Student: The target is a probable bacterial inosine/xanthosine triphosphatase: MKKVIIASKNPVKIKAAKQGLEQMFPDQEFECVGVSVPSNVSDQPMSDEETFLGAKNRADNASGSDKDADFHIGIEGGIAQINNEMQAFAWVVIKSGEQYGKSRTGTFFLPKQVVDLIREGKELGEADDLVFNRDNSKQKSGAVGILTGDLISRTSYYTEAVILALIPFKNETLY

The starting design is a 66-residue minibinder: HRSLYDEYMAATDAVPESQQRYVIKRYVRELHRRGVSWAAAQAEYESLLEQRGLEDDGDTFTTVDI

This is the structural model for those sequences.
Amino acid sequence: MKKVIIASKNPVKIKAAKQGLEQMFPDQEFECVGVSVPSNVSDQPMSDEETFLGAKNRADNASGSDKDADFHIGIEGGIAQINNEMQAFAWVVIKSGEQYGKSRTGTFFLPKQVVDLIREGKELGEADDLVFNRDNSKQKSGAVGILTGDLISRTSYYTEAVILALIPFKNETLY
Amino acid sequence: HRSLYDEYMAATDAVPESQQRYVIKRYVRELHRRGVSWAAAQAEYESLLEQRGLEDDGDTFTTVDI
Repeated sequence: MKKVIIASKNPVKIKAAKQGLEQMFPDQEFECVGVSVPSNVSDQPMSDEETFLGAKNRADNASGSDKDADFHIGIEGGIAQINNEMQAFAWVVIKSGEQYGKSRTGTFFLPKQVVDLIREGKELGEADDLVFNRDNSKQKSGAVGILTGDLISRTSYYTEAVILALIPFKNETLY
Repeated sequence: HRSLYDEYMAATDAVPESQQRYVIKRYVRELHRRGVSWAAAQAEYESLLEQRGLEDDGDTFTTVDI
């Protein structure tokens, strides 16, 4: 039984971490626990570098709160403006001992209405809820689920990145 | 403090239900900036969401999920 601390109480992030771990290490059992820790970056990361730092800080802060866990996982969503467009993505940073694995989700570009709201000072999720939830009161799909017609769920979106971040831990002699 | 609370709760009441948790997040983030501990700010966030029957997304101080 391996102990895993996710630096979030968000059930989608906890589930994605568990699914990614089980797929990468199918012969192991995992106990996944979410904790609330600070990112030590802006509430809405606005660059690739800030988003990565947020994910790393979460993994590090989770490690400081419970050093006995086998894995500490930080997942931080963010955006980055390139020219007149905004990308959305999340970084995943996994810490085990003094070793790190890291990855980024696939990137998608935000619709104009969402971009306009972010420029007015809304957070991404707030903007998404305004644009997408106005006609649907039960949305837990997030932007990626809504915009893909659930071809990519929030869970599967994060799960792939968790798997990629685990690569060094499955290939220890190569990293 | 009481005037900060009144201001943020008035702002919460002025937006649709789907937006209320973000105003509440801003309030508890401001409490933390003013010296309320992370744990106490988290507890206040959870309490305010419960009082209003709002779902907790589990990401009190960070971007909402993509």

Where do they meet?

Tutor: The binder's second helix lies against an acidic patch that includes target E123, E126 and D129. Its third helix meets target S36, V37 and P38. Its acidic tail runs past target K9, K13 and R154, ending in a pocket near target F89 and Y157. All structures here come from modelling, and the effects on binding are predicted from them, not measured.

Student: What does F to I at position 61 do?

Tutor: F61, in the tail, only grazes target D43. The mutant ranks about level with the start, which remains the parent sequence. I61 makes no lasting contact, so there is probably little at stake here.

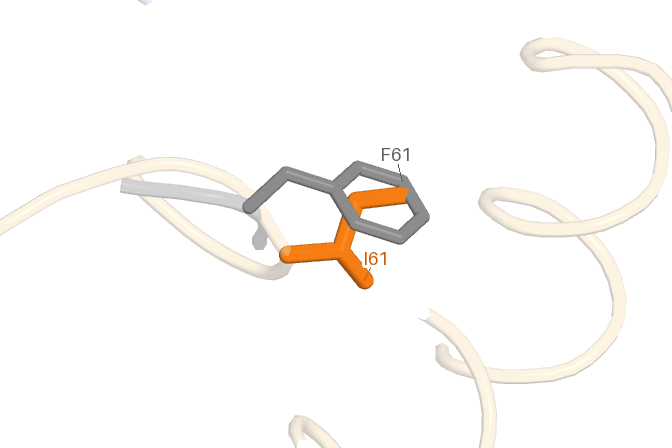
F to I at position 61, with the old side chain gray and the new orange; target residues, blue in close-ups, are too distant to appear. Only one of the repeated predictions is pictured each time, with dashes for its possible hydrogen bonds; the text counts only contacts that most of the models share.

Student: And Q to F at position 19 with Q to P at position 42?

Tutor: Q19, in the second helix, rests on target L130, while Q42, in the third, hydrogen-bonds to target S36. The pair ranks worse and is dropped. No reliable pose emerges. Proline may disrupt the helix, but the two effects cannot be separated.

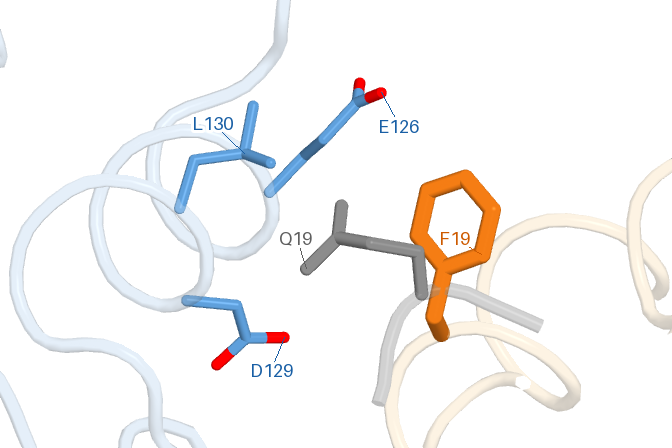
Q to F at position 19, with target E126, D129 and L130.

Student: What about I to S at position 66?

Tutor: I66 ends the tail, nestled among target G77, A88, F89, F108 and Y157. The ranking hardly moves, and the parent sequence stays. S66 has no stable contact, the pose shifts, and hydrogen bonds to target S36 disappear. The contacts do not explain why this costs so little.

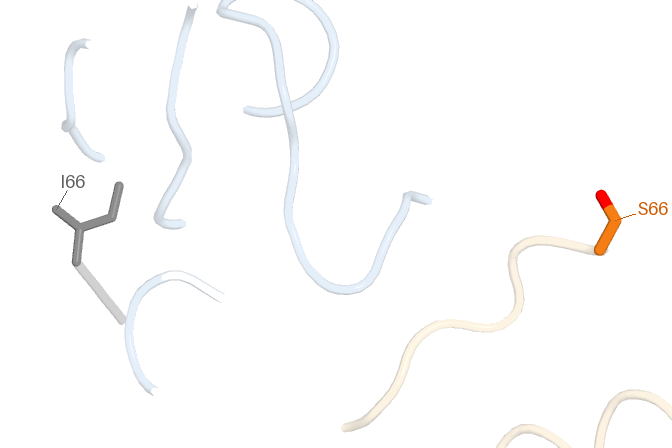
I to S at position 66, with the old binder overlaid on the new pose and no target residue near enough to draw.

Student: How about R to D at position 29 with W to L at position 38?

Tutor: R29, in the second helix, forms salt bridges with target D43 and E123. W38, in the third, covers target S36, V37 and P38 and hydrogen-bonds to S36. This mutant underperforms in silico and is set aside. Its pose is uncertain. An acid facing acids could be repelled, and leucine offers less surface, so either might be responsible.

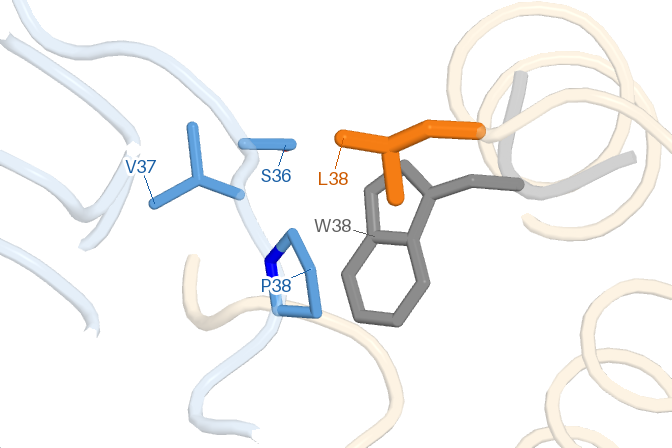
W to L at position 38, with target S36, V37 and P38.

Student: What happens with G to E at position 58?

Tutor: Binder G58, in the tail, makes a backbone hydrogen bond with target K9. The result is roughly a tie, so glycine stays. E58 hydrogen-bonds to target N10 and pairs with target K13 and R154, but the third helix loses its hydrogen bonds to target S36. Gains and losses may cancel.

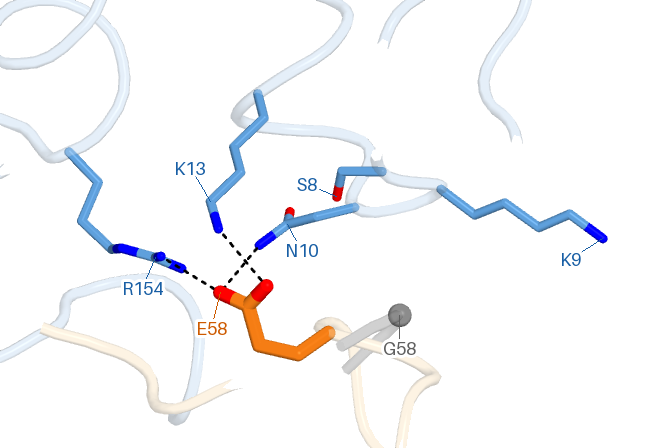
G to E at position 58, with target S8, K9, N10, K13 and R154.

Student: And W to Y at position 38?

Tutor: W38 lies across target S36 to P38, bonding to the serine's side chain and backbone. Tyrosine ranks better, and this mutant becomes the parent sequence. Y38 sits against target V37 and P38 and hydrogen-bonds to the V37 backbone. A smaller ring with a hydroxyl may fit this stretch better, even though binder R21 and E46 lose salt bridges.

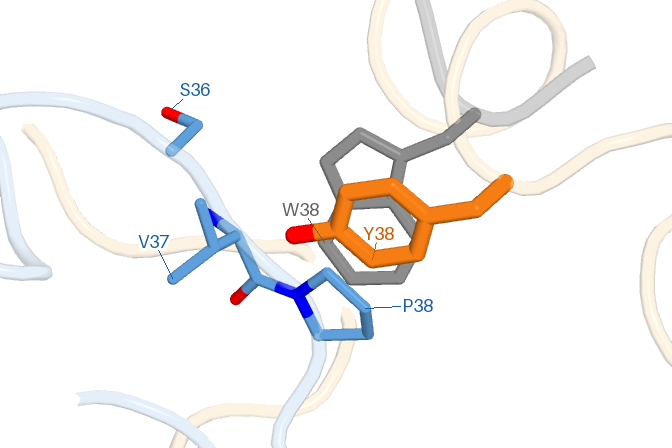
W to Y at position 38, with target S36, V37 and P38.

Student: What does R to H at position 29 do?

Tutor: R29 bridges target D43 and E123. With histidine the design ranks worse, so arginine stays. H29 touches and hydrogen-bonds to D43, but the salt bridges are gone. Being shorter and mostly neutral, it probably cannot serve both acids.

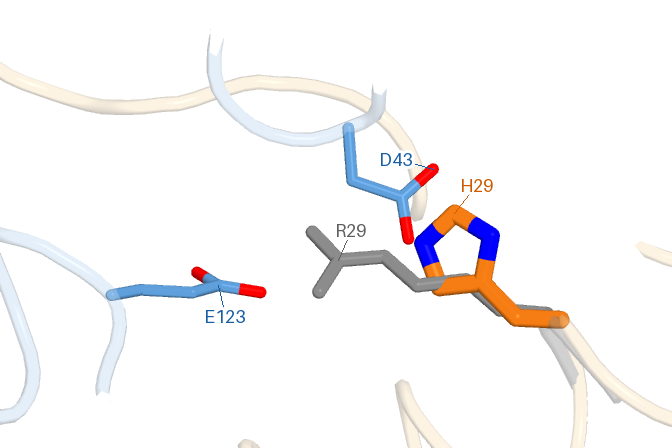
R to H at position 29, with target D43 and E123.

Student: And R to Y at position 29?

Tutor: Replacing that same bridging arginine with tyrosine also underperforms in silico and is not kept. Y29 merely leans on target D43, and binder K25 loses its salt bridge to target E123. Together, the substitutions here suggest that positive charge and reach matter more than bulk.

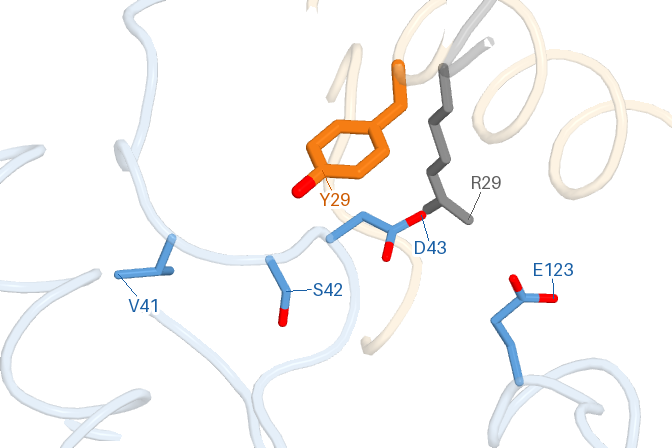
R to Y at position 29, with target V41, S42, D43 and E123.

Student: How about T to R at position 62 with I to L at position 66?

Tutor: In the current parent sequence, T62 hydrogen-bonds to target R58, while I66 occupies the pocket and makes a backbone bond with target A143. The mutant ranks worse, and neither substitution is retained. R62 pairs with target D43 and L66 stays in the pocket, but binder G58 and D59 lose hydrogen bonds to the target's K9 and N10 loop. Rearranging the tail may cost more than the new contacts return.

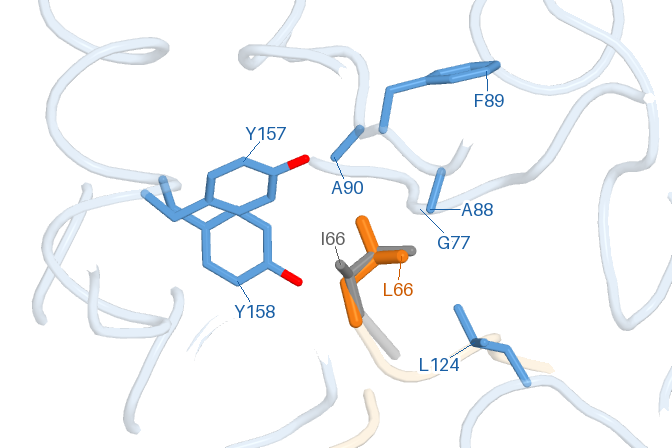
I to L at position 66, with target pocket residues including G77, F89, A90 and Y157.

Student: What about K to F at position 25 with G to L at position 58?

Tutor: K25, in the second helix, pairs with target E123, and G58 bonds to the backbone of target K9 and N10. This combination underperforms in silico and is discarded. It cannot be placed with confidence. Losing the charge or glycine's flexibility could matter, though glutamate was tolerated at position 58.

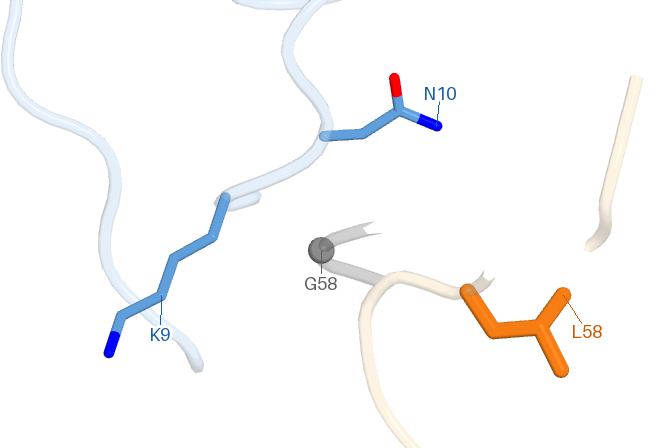
G to L at position 58, overlaid on the earlier design's pose, with target K9 and N10.

Student: And T to E at position 63 with I to V at position 66?

Tutor: T63 hydrogen-bonds to target R58, and I66 contacts target G77, F89, F108 and Y157. The mutant outperforms the parent sequence in silico, and both substitutions carry forward. E63 hydrogen-bonds to target S8 and forms a salt bridge with target K13. V66 keeps those pocket neighbours and adds target L124, though the backbone bond to target A143 goes. Charge pairing and pocket fit are both plausible reasons, and neither is isolated.

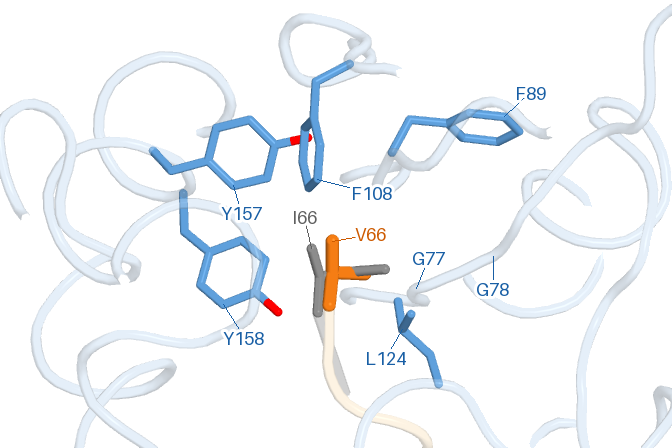
I to V at position 66, with target residues including G77, F89, F108, L124 and Y157.

Student: What does R to K at position 26 do?

Tutor: R26, in the second helix, pairs with target E126 but sits near the positive target K122. Lysine ranks about the same and is not adopted. It loses the bridge and remains near K122, while binder E55 gains a bridge to target K140, perhaps compensating.

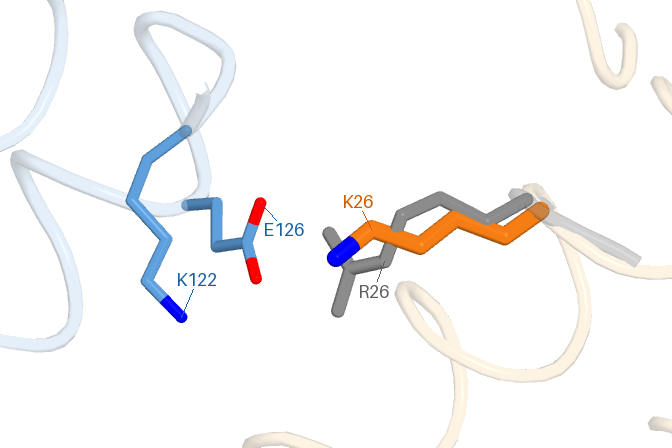
R to K at position 26, with target K122 and E126.

Student: How about Q to R at position 19 with D to Q at position 57?

Tutor: Q19 touches target L130, and D57, in the tail, touches target Q139. Together they rank worse, leaving the parent sequence unchanged. R19 still meets L130 and Q57 hydrogen-bonds to Q139, so the contacts offer no clear explanation.

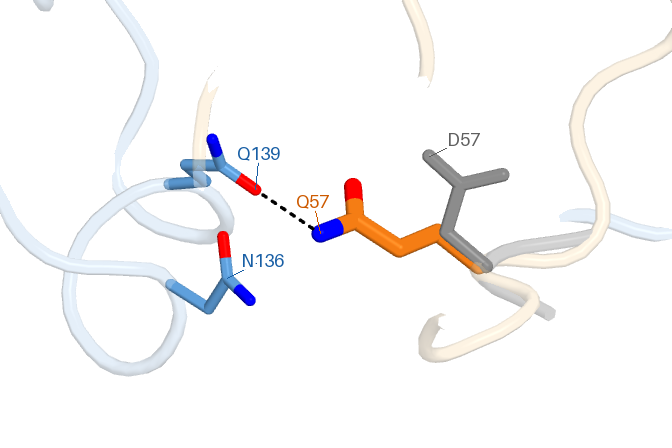
D to Q at position 57, with target N136 and Q139.

Student: And Y to V at position 38?

Tutor: Y38 spans target S36, V37 and P38 and bonds to the V37 backbone. Valine ranks far worse, so tyrosine stays. V38 still touches S36 and P38 but loses V37 entirely. This suggests that the site favors a long aromatic side chain able to hydrogen-bond, as tryptophan and tyrosine both are. Valine also tends to suit helices poorly.

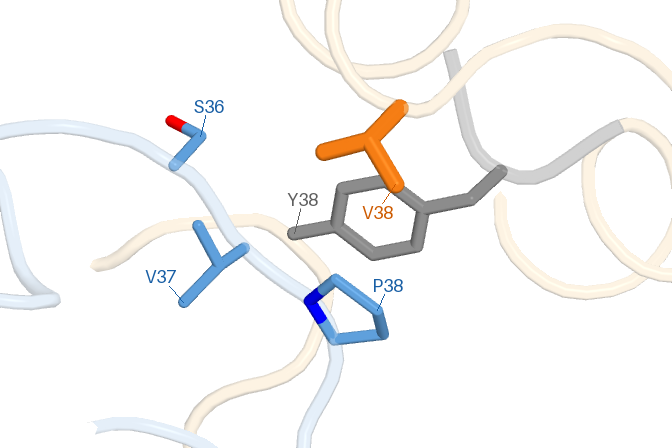
Y to V at position 38, with target S36, V37 and P38.

Student: What about T to S at position 60?

Tutor: T60, in the tail, rests against target S36. Serine ranks better and joins the parent sequence. S60 only brushes target S36 and R58, but binder Y38 gains a hydrogen bond to S36, Y22 settles against target D129, and V64 gains a backbone bond with target G77. Removing a methyl group may let other residues seat better.

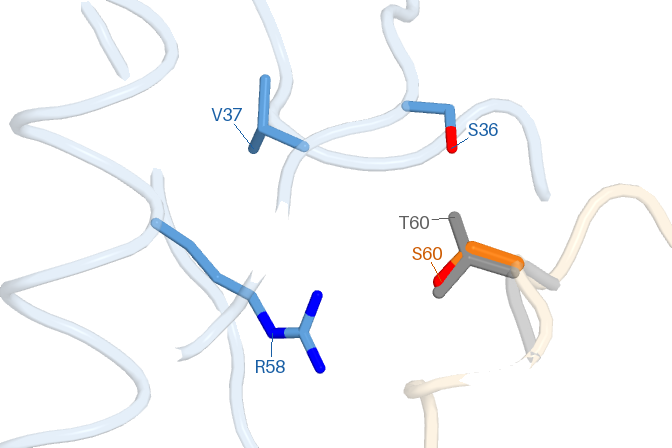
T to S at position 60, with target S36, V37 and R58.

Student: And H to R at position 32 with E to P at position 55?

Tutor: H32, in the second helix, has no persistent partner, while loop residue E55 pairs with target K140. The ranking is essentially unchanged, and neither is kept. Neither new residue holds a target contact. Binder V64 loses its bond to target G77 as the V66 backbone gains one to target Y158. The K140 bridge appears dispensable here.

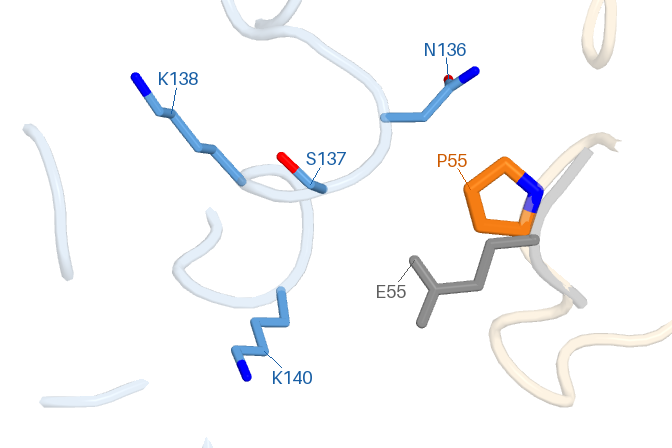
E to P at position 55, with target N136, S137, K138 and K140.

Student: Which design comes out best overall?

Tutor: This one: HRSLYDEYMAATDAVPESQQRYVIKRYVRELHRRGVSYAAAQAEYESLLEQRGLEDDGDSFTEVDV

It carries W to Y at position 38, T to S at position 60, T to E at position 63 and I to V at position 66. It ranks far better than the start, and its predicted interface is confident.

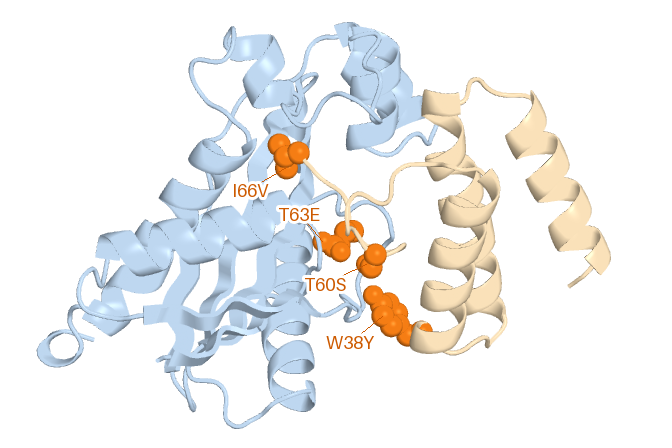
The final complex, with the target pale blue, the binder pale orange and side chains that differ from the start as orange spheres.

Student: So what does this target want from a binder?

Tutor: The predictions most clearly favor tyrosine at position 38, against target S36 to P38, and arginine at position 29, between target D43 and E123. Binder Y22 and K25 also engage the acidic patch, though neither is tested alone.

In the tail, they favor serine over threonine at position 60. The best model places acids at positions 59, 63 and 65 around target K13, and valine at position 66 in the pocket. However, E63 and V66 are supported only as a pair, and serine at position 66 was tolerated in the starting design.

The predictions argue against a small aliphatic residue at position 38 and against losing the positive charge at position 29. More tentatively, they discourage proline within the third helix and changes that loosen the tail from target K9 and N10.